# Nanobody substitutions against the RelE toxin

The target is the addiction module toxin RelE from Actinomycetes, and the binder is a nanobody; residues are numbered sequentially along each chain as shown.

Target sequence: MVTRKLKPAKVLQLARKAAREHGASIEEDPARGKGSHRLFHVRDRETGDHLASFTLTGHQRELSWMVLRSIETQLASIFGEKWMEEK

Starting nanobody sequence: QVQLQESGGGLVQAGDSLRLSCAASGRTSDIRSMGWFRQAPGKEREFVAGIRLINGGTHYADFVKGRFTISRDNVKNTVYLQMNSLKPEDTAVYYCAAQDLISLRLRVETPDYWGQGTQVTVSS

The two are predicted to dock like this:
């Protein structure tokens, strides 16, 4: 479970690290982003199969606990339950 | 901390079908994909089929050519390999494997856990 507030850029950094550790990749979809929201796809690194999608705002402010928990939970089946925690 | 137990091997005739099972026990929540490998006498262990546990996506070696199907039962933590139209060249020890990688590219060096293997012998 995430233990501190994080900015969108840090969430993306942690997600890319977790993706590398689990044989996945993260690809931004600029065509489907809306306003300040950026859309990302998590894919099987070898086959390209789509596994999940998530959004992050483009701002630099810390995300709410509710948003952080949502993203953490959404990707937990791919990245493990605690992928947002720094080690 | 994960144990894999294969079953279902045996002696069959060419053209027959056989279903292998692999039951996973222990700390199975860390496993993201599972698959089957095989090793014939004097040959290197080779990938047969893999399945992603979160969504059931599958990948097969080219030599399978639609004859084998991998499937899962998440309630029983069991993965199956249905082998149809068996040929003598399918004779091998079949190993179940599991890994913490979501990718279906199961190479011999990537699995974290292996079963003991089950013999499949196909006579002409």

All structures and binding effects described here are computed predictions, not laboratory measurements.

## Histidine in place of Leu104

The first mutant carries histidine in place of Leu104, in the binder's CDR3 loop. In the starting design, this leucine makes only slight contact with the target's Asp44 and Thr47.

The histidine variant looks like a worse binder than the starting design in the prediction, so the starting design remains the best so far. The model does not settle His104 into a reliable position against the target. The old contacts are too slight to explain the loss.

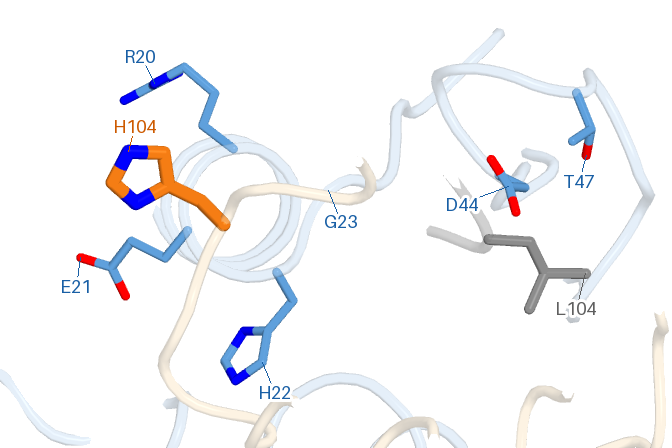
Close-up of histidine in place of Leu104, laid onto the earlier design's pose, with the old side chain gray, the new one orange and the target's residues, including His22, Asp44 and Thr47, blue. The close-ups each come from a single predicted structure, whose polar contacts are dashed; some don't hold up in repeat predictions, and the text doesn't count them.

## Phenylalanine in place of Ile54, serine in place of Leu101, threonine in place of Leu104 and lysine in place of Arg107

This mutant combines four substitutions. In CDR2, phenylalanine replaces Ile54, which rests on the target's Ser77. In CDR3, serine replaces Leu101, which lies against the target's His22; threonine replaces Leu104, with its slight contacts to Asp44 and Thr47; and lysine replaces Arg107, which has no lasting target contact.

Curator note — with all four in place, the binder plausibly binds the target better, as predicted, and this mutant becomes the best design so far. Phe54 now covers the target's Leu51, Ser77 and Ile78, Ser101 hydrogen-bonds through its side chain to the backbone of His22, and Lys107 forms a salt bridge with Glu46. Thr104 still makes only slight contact. The binder's Arg32 loses a hydrogen bond to the backbone of Ser77. The wider aromatic surface and the new charge pairing may both help, but the four effects cannot be separated here.

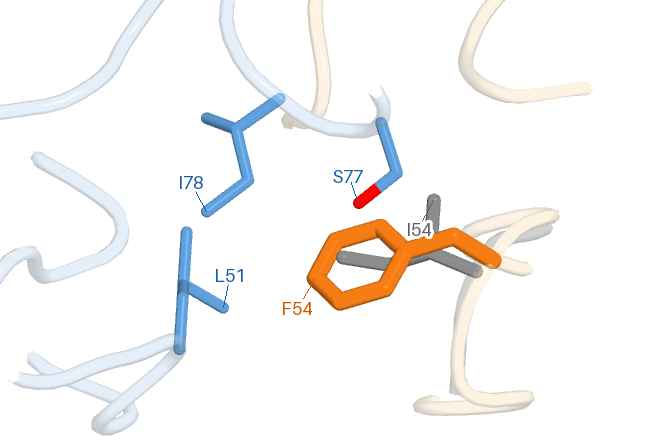
Close-up of phenylalanine in place of Ile54, with the target's Leu51, Ser77 and Ile78.

## Tyrosine in place of Ser103

The next substitution puts tyrosine in place of Ser103 in CDR3. The serine sits lightly beside the target's Asp44 and Glu46.

Predicted binding strength for the tyrosine variant seems far lower than for the best design so far, which is kept. The model finds no dependable placement for Tyr103. A likely reason is size: a bulky ring replaces one of the smallest side chains at a close-fitting point.

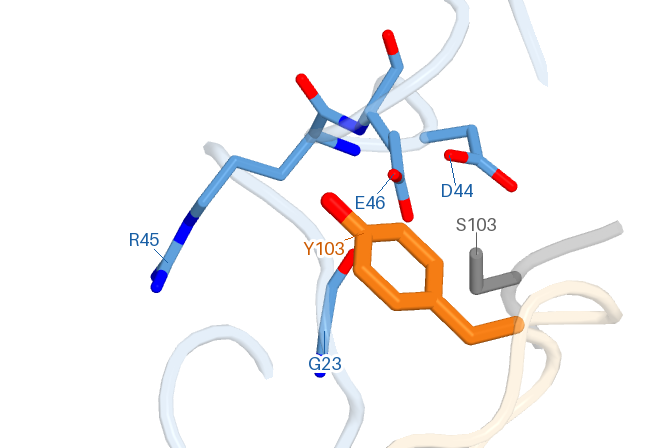
Close-up of tyrosine in place of Ser103, with the target's Gly23, Asp44, Arg45 and Glu46.

## Isoleucine in place of Arg32

Here isoleucine takes the place of Arg32 in CDR1. The arginine lies against the target's His22, and its side chain hydrogen-bonds to the backbone of Ile78.

Predicted affinity of the binder for the target following this substitution, with the best design so far as reference, decreases sharply, and the reference stands. Ile32 has no trustworthy position in the model. Isoleucine cannot form the side-chain hydrogen bond that arginine makes, which probably accounts for part of the loss.

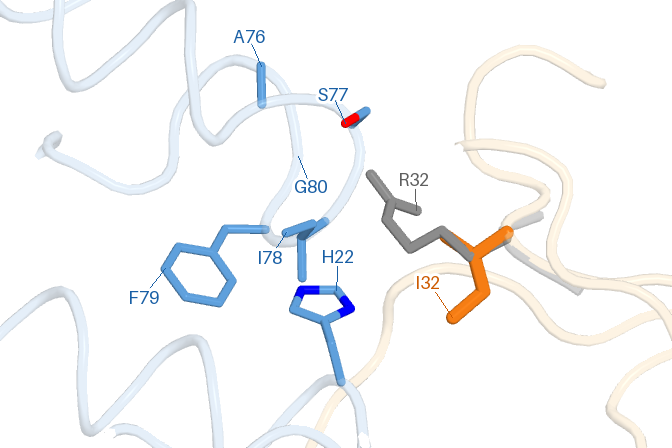
Close-up of isoleucine in place of Arg32, laid onto the earlier design's pose, with target residues including His22, Ser77 and Ile78.

## Leucine in place of Arg32, tyrosine in place of Phe54, leucine in place of Ser101 and proline in place of Arg105

Four substitutions arrive together. Leucine replaces Arg32, with its contacts to the target's His22 and Ile78, and tyrosine replaces Phe54, which covers Leu51, Ser77 and Ile78. Leucine replaces Ser101, which hydrogen-bonds to the backbone of His22, and proline replaces Arg105, which holds Glu46 through a salt bridge and a hydrogen bond to its backbone.

Consider this combination, which tends to worsen binding by a wide margin in the prediction; the best design so far is unchanged. None of the four new residues is placed reliably. Leucine at 32 and proline at 105 both remove a positive charge, a plausible source of trouble, but the mutant does not show which substitution does the damage.

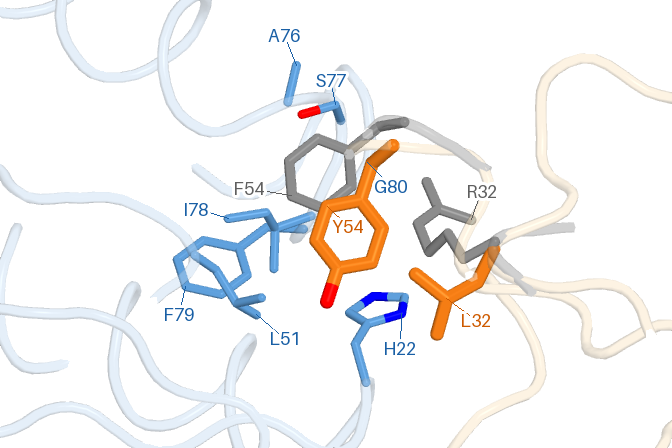
Close-up of tyrosine in place of Phe54 and leucine in place of Arg32, laid onto the earlier design's pose, with target residues including His22, Leu51, Ser77 and Ile78.

## Glycine in place of Asn55

Glycine replaces Asn55, next to Phe54 in CDR2. The asparagine grazes the target's Leu51 and does little else there.

The glycine variant looks like a far worse binder than the best design so far, according to the prediction, and is not carried forward. Gly55 has no well-defined place in the modelled interface. So slight a contact does not explain so large a loss; glycine's extra backbone flexibility may disturb the loop that presents its neighbors.

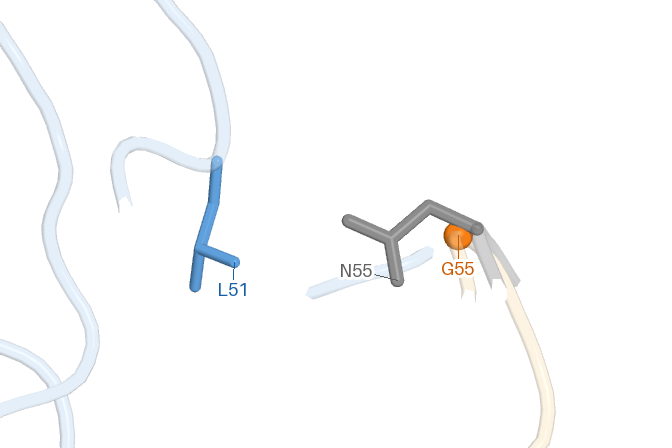
Close-up of glycine in place of Asn55, with the target's Leu51.

## Tyrosine in place of Arg52

This mutant has tyrosine in place of Arg52 in CDR2. The arginine forms salt bridges with the target's Asp44 and Asp49 and also lies against Leu51.

Curator note — with tyrosine in place, the binder plausibly binds the target much worse, as predicted, and the best design so far stays. The model cannot position Tyr52 with any assurance. Tyrosine has no positive charge to offer the two aspartates, which is the likely reason.

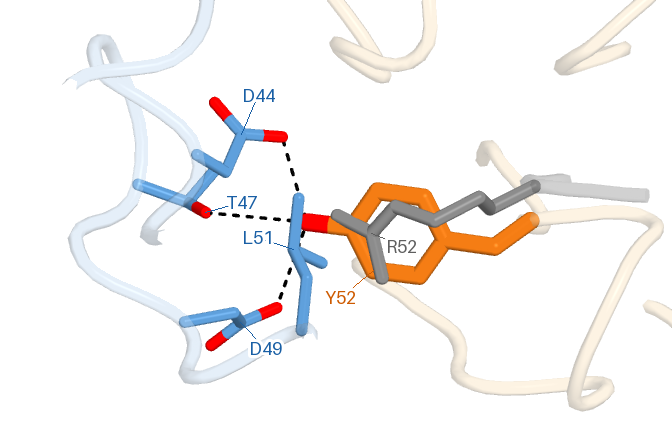
Close-up of tyrosine in place of Arg52, with the target's Asp44, Thr47, Asp49 and Leu51.

## Tyrosine in place of Asp100

Tyrosine now replaces Asp100 in CDR3. The aspartate hydrogen-bonds to the target's His22 twice over, once through its backbone and once through its side chain.

Predicted binding strength for this variant seems about level with that of the best design so far, which is retained. Tyr100 keeps the backbone hydrogen bond to His22 but not the side-chain one. Elsewhere, the binder's Arg32 and Ser103 gain hydrogen bonds to Ser77 and Asp44, while Phe54 loses its contact with Leu51. The backbone bond, which survives the change, may be the part that matters.

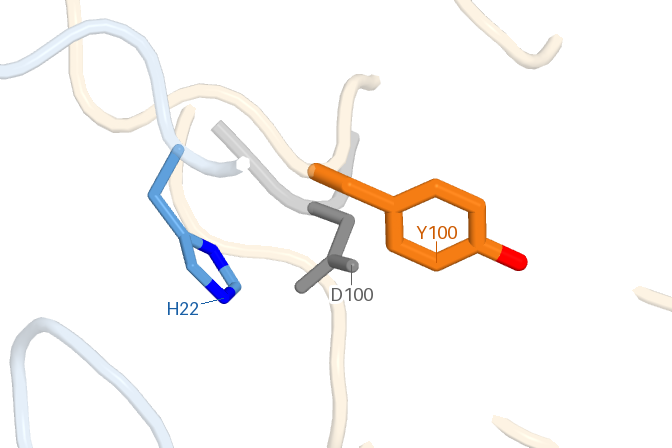
Close-up of tyrosine in place of Asp100, with the target's His22.

## Tryptophan in place of Phe54

At position 54, tryptophan replaces the phenylalanine that covers the target's Leu51, Ser77 and Ile78.

Predicted affinity of the binder for the target following this substitution, with the best design so far as reference, decreases greatly, and the phenylalanine is kept. Trp54 is left without a dependable pose. Since tryptophan is also aromatic, its larger size is the more likely problem.

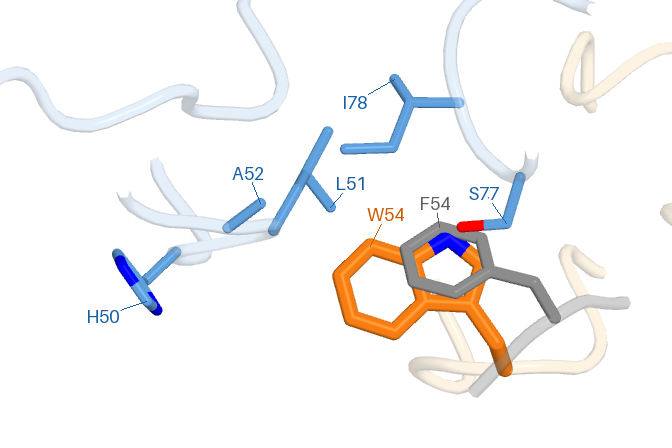
Close-up of tryptophan in place of Phe54, with target residues including Leu51, Ser77 and Ile78.

## Histidine in place of Thr104

Histidine returns to position 104, this time in place of threonine, which lightly touches the target's Asp44 and Thr47.

Consider this substitution, which tends to worsen binding severely in the prediction; the best design so far keeps its threonine. His104 again lacks a reliable placement. Its ring is bulkier than threonine's side chain and may not fit the same space.

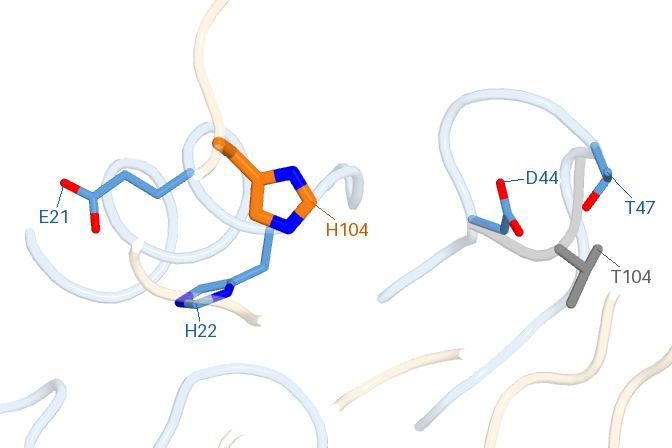
Close-up of histidine in place of Thr104, laid onto the earlier design's pose, with the target's Glu21, His22, Asp44 and Thr47.

## Glycine in place of Asp100

Glycine replaces Asp100, whose backbone and side chain each hydrogen-bond to the target's His22.

The glycine variant looks like neither a better nor a worse binder than the best design so far, as far as the prediction can tell, and that design stays. Gly100 retains the backbone hydrogen bond to His22, and the binder's Ser103 gains one to Asp44. As with tyrosine here, losing the aspartate side chain appears to cost little.

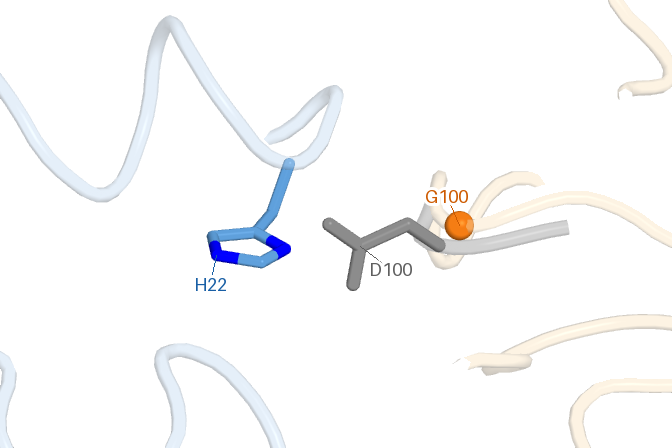
Close-up of glycine in place of Asp100, with the target's His22.

## Leucine in place of Phe54

Leucine replaces Phe54, which spans the target's Leu51, Ser77 and Ile78.

Curator note — with leucine in place, the binder plausibly binds the target worse, as predicted, so the phenylalanine remains. Leu54 still meets Leu51 but no longer reaches Ser77 or Ile78, and the binder's Ile102 also loses Ile78. Leucine is greasy but smaller and not aromatic, so it probably covers less of this surface.

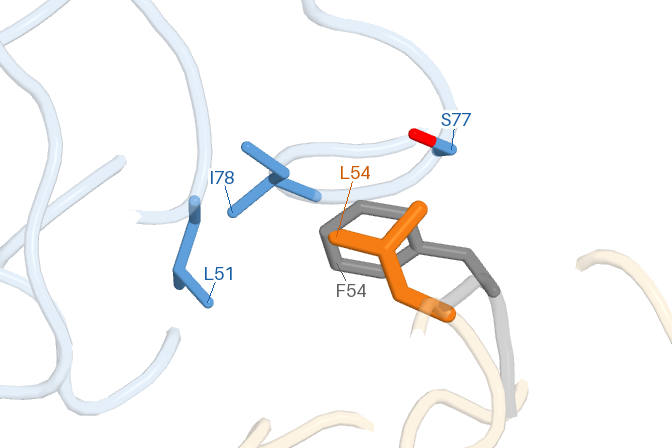
Close-up of leucine in place of Phe54, with the target's Leu51, Ser77 and Ile78.

## Glutamate in place of Arg52

Glutamate replaces Arg52, the residue that pairs with the target's Asp44 and Asp49 and lies against Leu51.

Predicted binding strength for the glutamate variant seems far lower than for the best design so far, which is unchanged. Glu52 has no credible resting place in the model. A negative charge facing two aspartates should repel where arginine attracts.

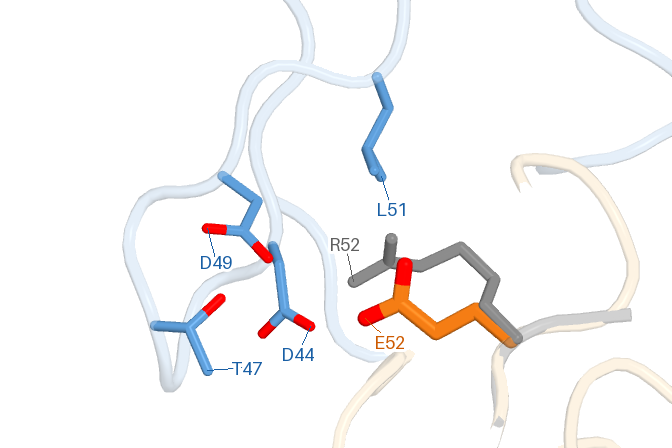
Close-up of glutamate in place of Arg52, laid onto the earlier design's pose, with the target's Asp44, Thr47, Asp49 and Leu51.

## Serine in place of Phe54

Serine replaces Phe54 and its broad contact with the target's Leu51, Ser77 and Ile78.

Predicted affinity of the binder for the target following this substitution, with the best design so far as reference, decreases markedly, and the reference is kept. The position of Ser54 is unresolved. Serine is small and polar, so it probably cannot replace the lost hydrophobic cover.

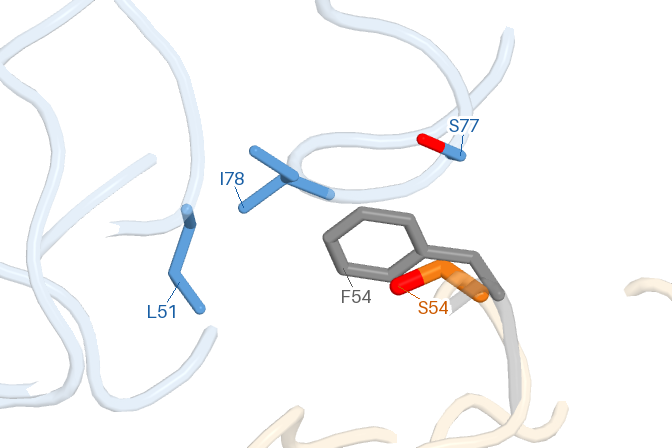
Close-up of serine in place of Phe54, laid onto the earlier design's pose, with the target's Leu51, Ser77 and Ile78.

## Histidine in place of Arg32, tyrosine in place of Asp100, tyrosine in place of Ile102 and lysine in place of Ser103

This mutant changes Arg32 to histidine, Asp100 to tyrosine, Ile102 to tyrosine and Ser103 to lysine. Arg32 and Asp100 have the contacts already described, and Ser103 sits lightly by the target's Asp44 and Glu46. Ile102 pairs backbone to backbone with His22, while its side chain nestles among Gly23, Ala24, Asp44, Leu51 and Ile78.

Consider this combination, which tends to worsen binding drastically in the prediction; the best design so far holds. All four new residues lack a dependable placement. Tyrosine is large for the enclosed site of Ile102, a possible cause, though the blame cannot be assigned. Tyrosine at 100 is tolerated on its own.

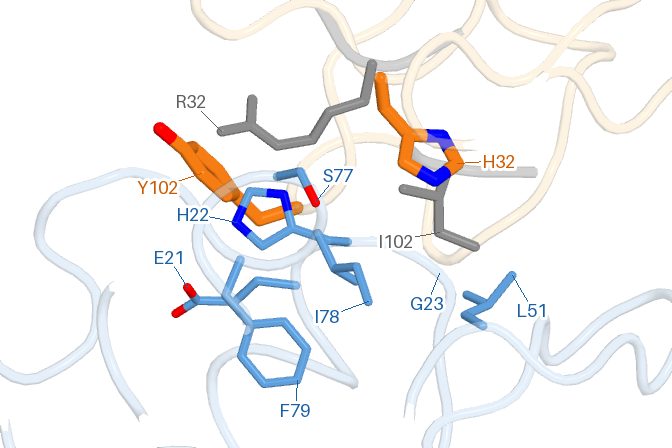
Close-up of tyrosine in place of Ile102 and histidine in place of Arg32, laid onto the earlier design's pose, with target residues including His22, Leu51, Ser77 and Ile78.

## Leucine in place of Ile31

Leucine replaces Ile31 in CDR1, beside Arg32. The isoleucine has no lasting contact with the target.

The leucine variant looks like a better binder than the best design so far, in the prediction, and takes its place. Leu31 does not touch the target either. The binder's Ser103 gains a hydrogen bond to Asp44, but Phe54 loses Leu51, and Asp100 and Ser101 lose side-chain hydrogen bonds to His22. These contacts do not explain the gain.

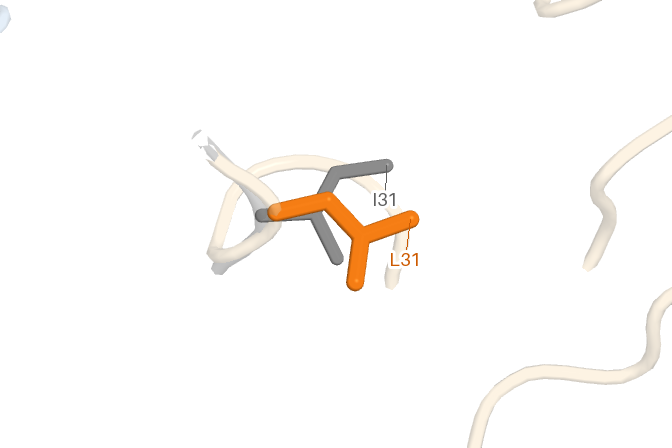
Close-up of leucine in place of Ile31, where no target residue is close enough to be drawn.

## Asparagine in place of Arg32

Asparagine replaces Arg32, which lies against the target's His22 and hydrogen-bonds to the backbone of Ile78.

Curator note — with asparagine in place, the binder plausibly binds the target far worse, as predicted, and the best design so far keeps its arginine. Asn32 has no secure position in the model. Asparagine can hydrogen-bond, but it is shorter and uncharged, so it probably cannot do arginine's work.

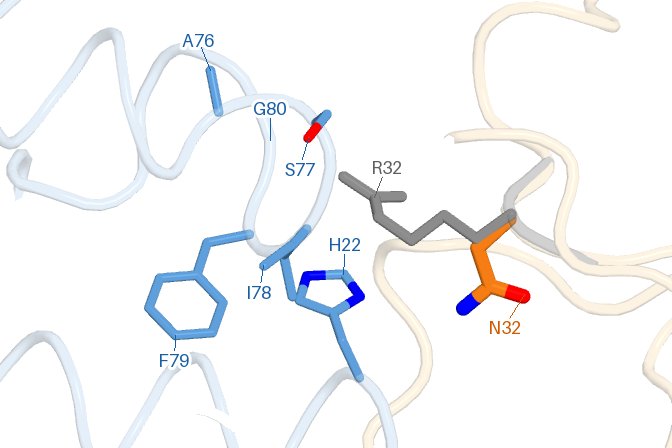
Close-up of asparagine in place of Arg32, laid onto the earlier design's pose, with target residues including His22, Ser77 and Ile78.

## Valine in place of Ile102

Valine replaces Ile102, which pairs backbone to backbone with the target's His22 and fits against Gly23, Ala24, Leu51 and Ile78.

Predicted binding strength for the valine variant seems higher than for the best design so far, and valine is carried forward. Val102 keeps the backbone pairing and its contacts with Ala24, Leu51 and Ile78, giving up only Gly23. A slightly smaller hydrophobic side chain may fit this enclosed site more comfortably.

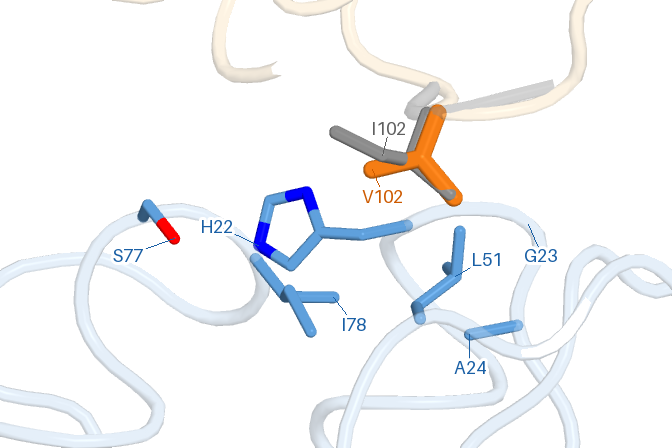
Close-up of valine in place of Ile102, with target residues including His22, Ala24, Leu51 and Ile78.

## Leucine in place of Thr104

Leucine replaces Thr104, whose backbone now hydrogen-bonds to the target's Asp44.

Predicted affinity of the binder for the target following this substitution, with the best design so far as reference, decreases heavily, and the threonine stays. Leu104 keeps the backbone hydrogen bond, but the binder's Lys107 loses its salt bridge with Glu46 and Arg32 no longer lies against His22. Leucine's bulkier, nonpolar side chain may disturb the surrounding contacts.

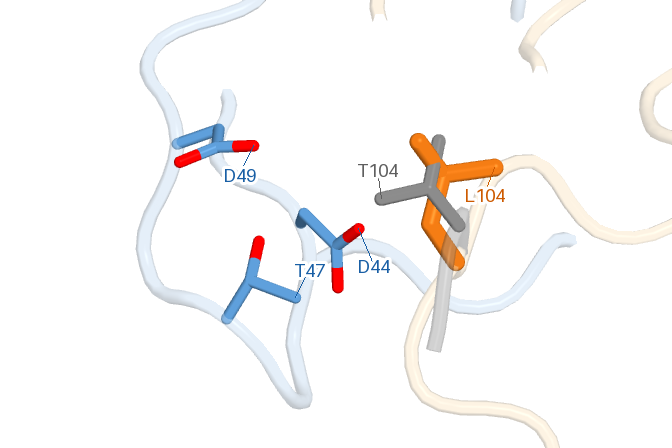
Close-up of leucine in place of Thr104, with the target's Asp44, Thr47 and Asp49.

## The final design

The best design overall is the one with valine at 102. It also carries Leu31, Phe54, Ser101, Thr104 and Lys107, and is predicted to bind far better than the starting nanobody.

Final nanobody sequence: QVQLQESGGGLVQAGDSLRLSCAASGRTSDLRSMGWFRQAPGKEREFVAGIRLFNGGTHYADFVKGRFTISRDNVKNTVYLQMNSLKPEDTAVYYCAAQDSVSTRLKVETPDYWGQGTQVTVSS

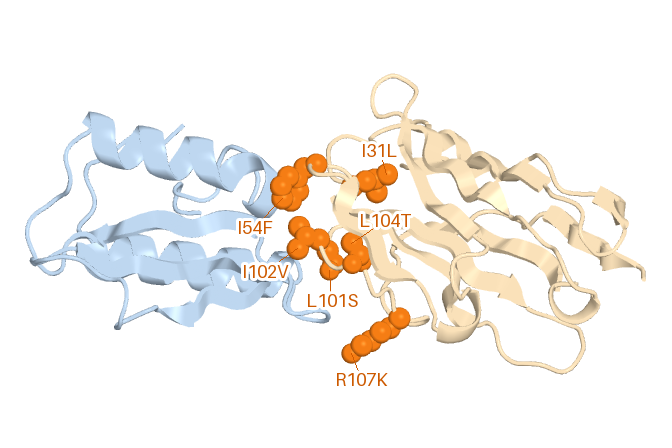
The whole final complex, with the target pale blue, the binder pale orange and the side chains that differ from the start shown as orange spheres.

## What this target wants from a binder

The predictions favor arginine at binder positions 32 and 52. Arg32 works against the target's His22 and Ile78, and neither isoleucine nor asparagine replaces it. Arg52 answers the acidic patch around Asp44, where both tyrosine and glutamate fail in the model.

Position 54 favors phenylalanine against Ser77 and Ile78: leucine, serine and tryptophan each do worse alone, and tyrosine fails only as part of a group. Position 102 favors a compact hydrophobic residue, with valine ahead of isoleucine; tyrosine there is doubtful but untested alone.

Around the target's Asp44 and Glu46, the predictions favor small residues at 103 and 104. Tyrosine at 103 is best avoided, as are histidine and leucine at 104. Lys107 and Arg105 suit Glu46 by charge, though neither has been isolated. Position 100 is forgiving as long as its backbone still meets His22. Finally, residues with little or no target contact deserve care: glycine at 55 is predicted to be costly, and leucine at 31 helpful, for reasons the contacts do not reveal.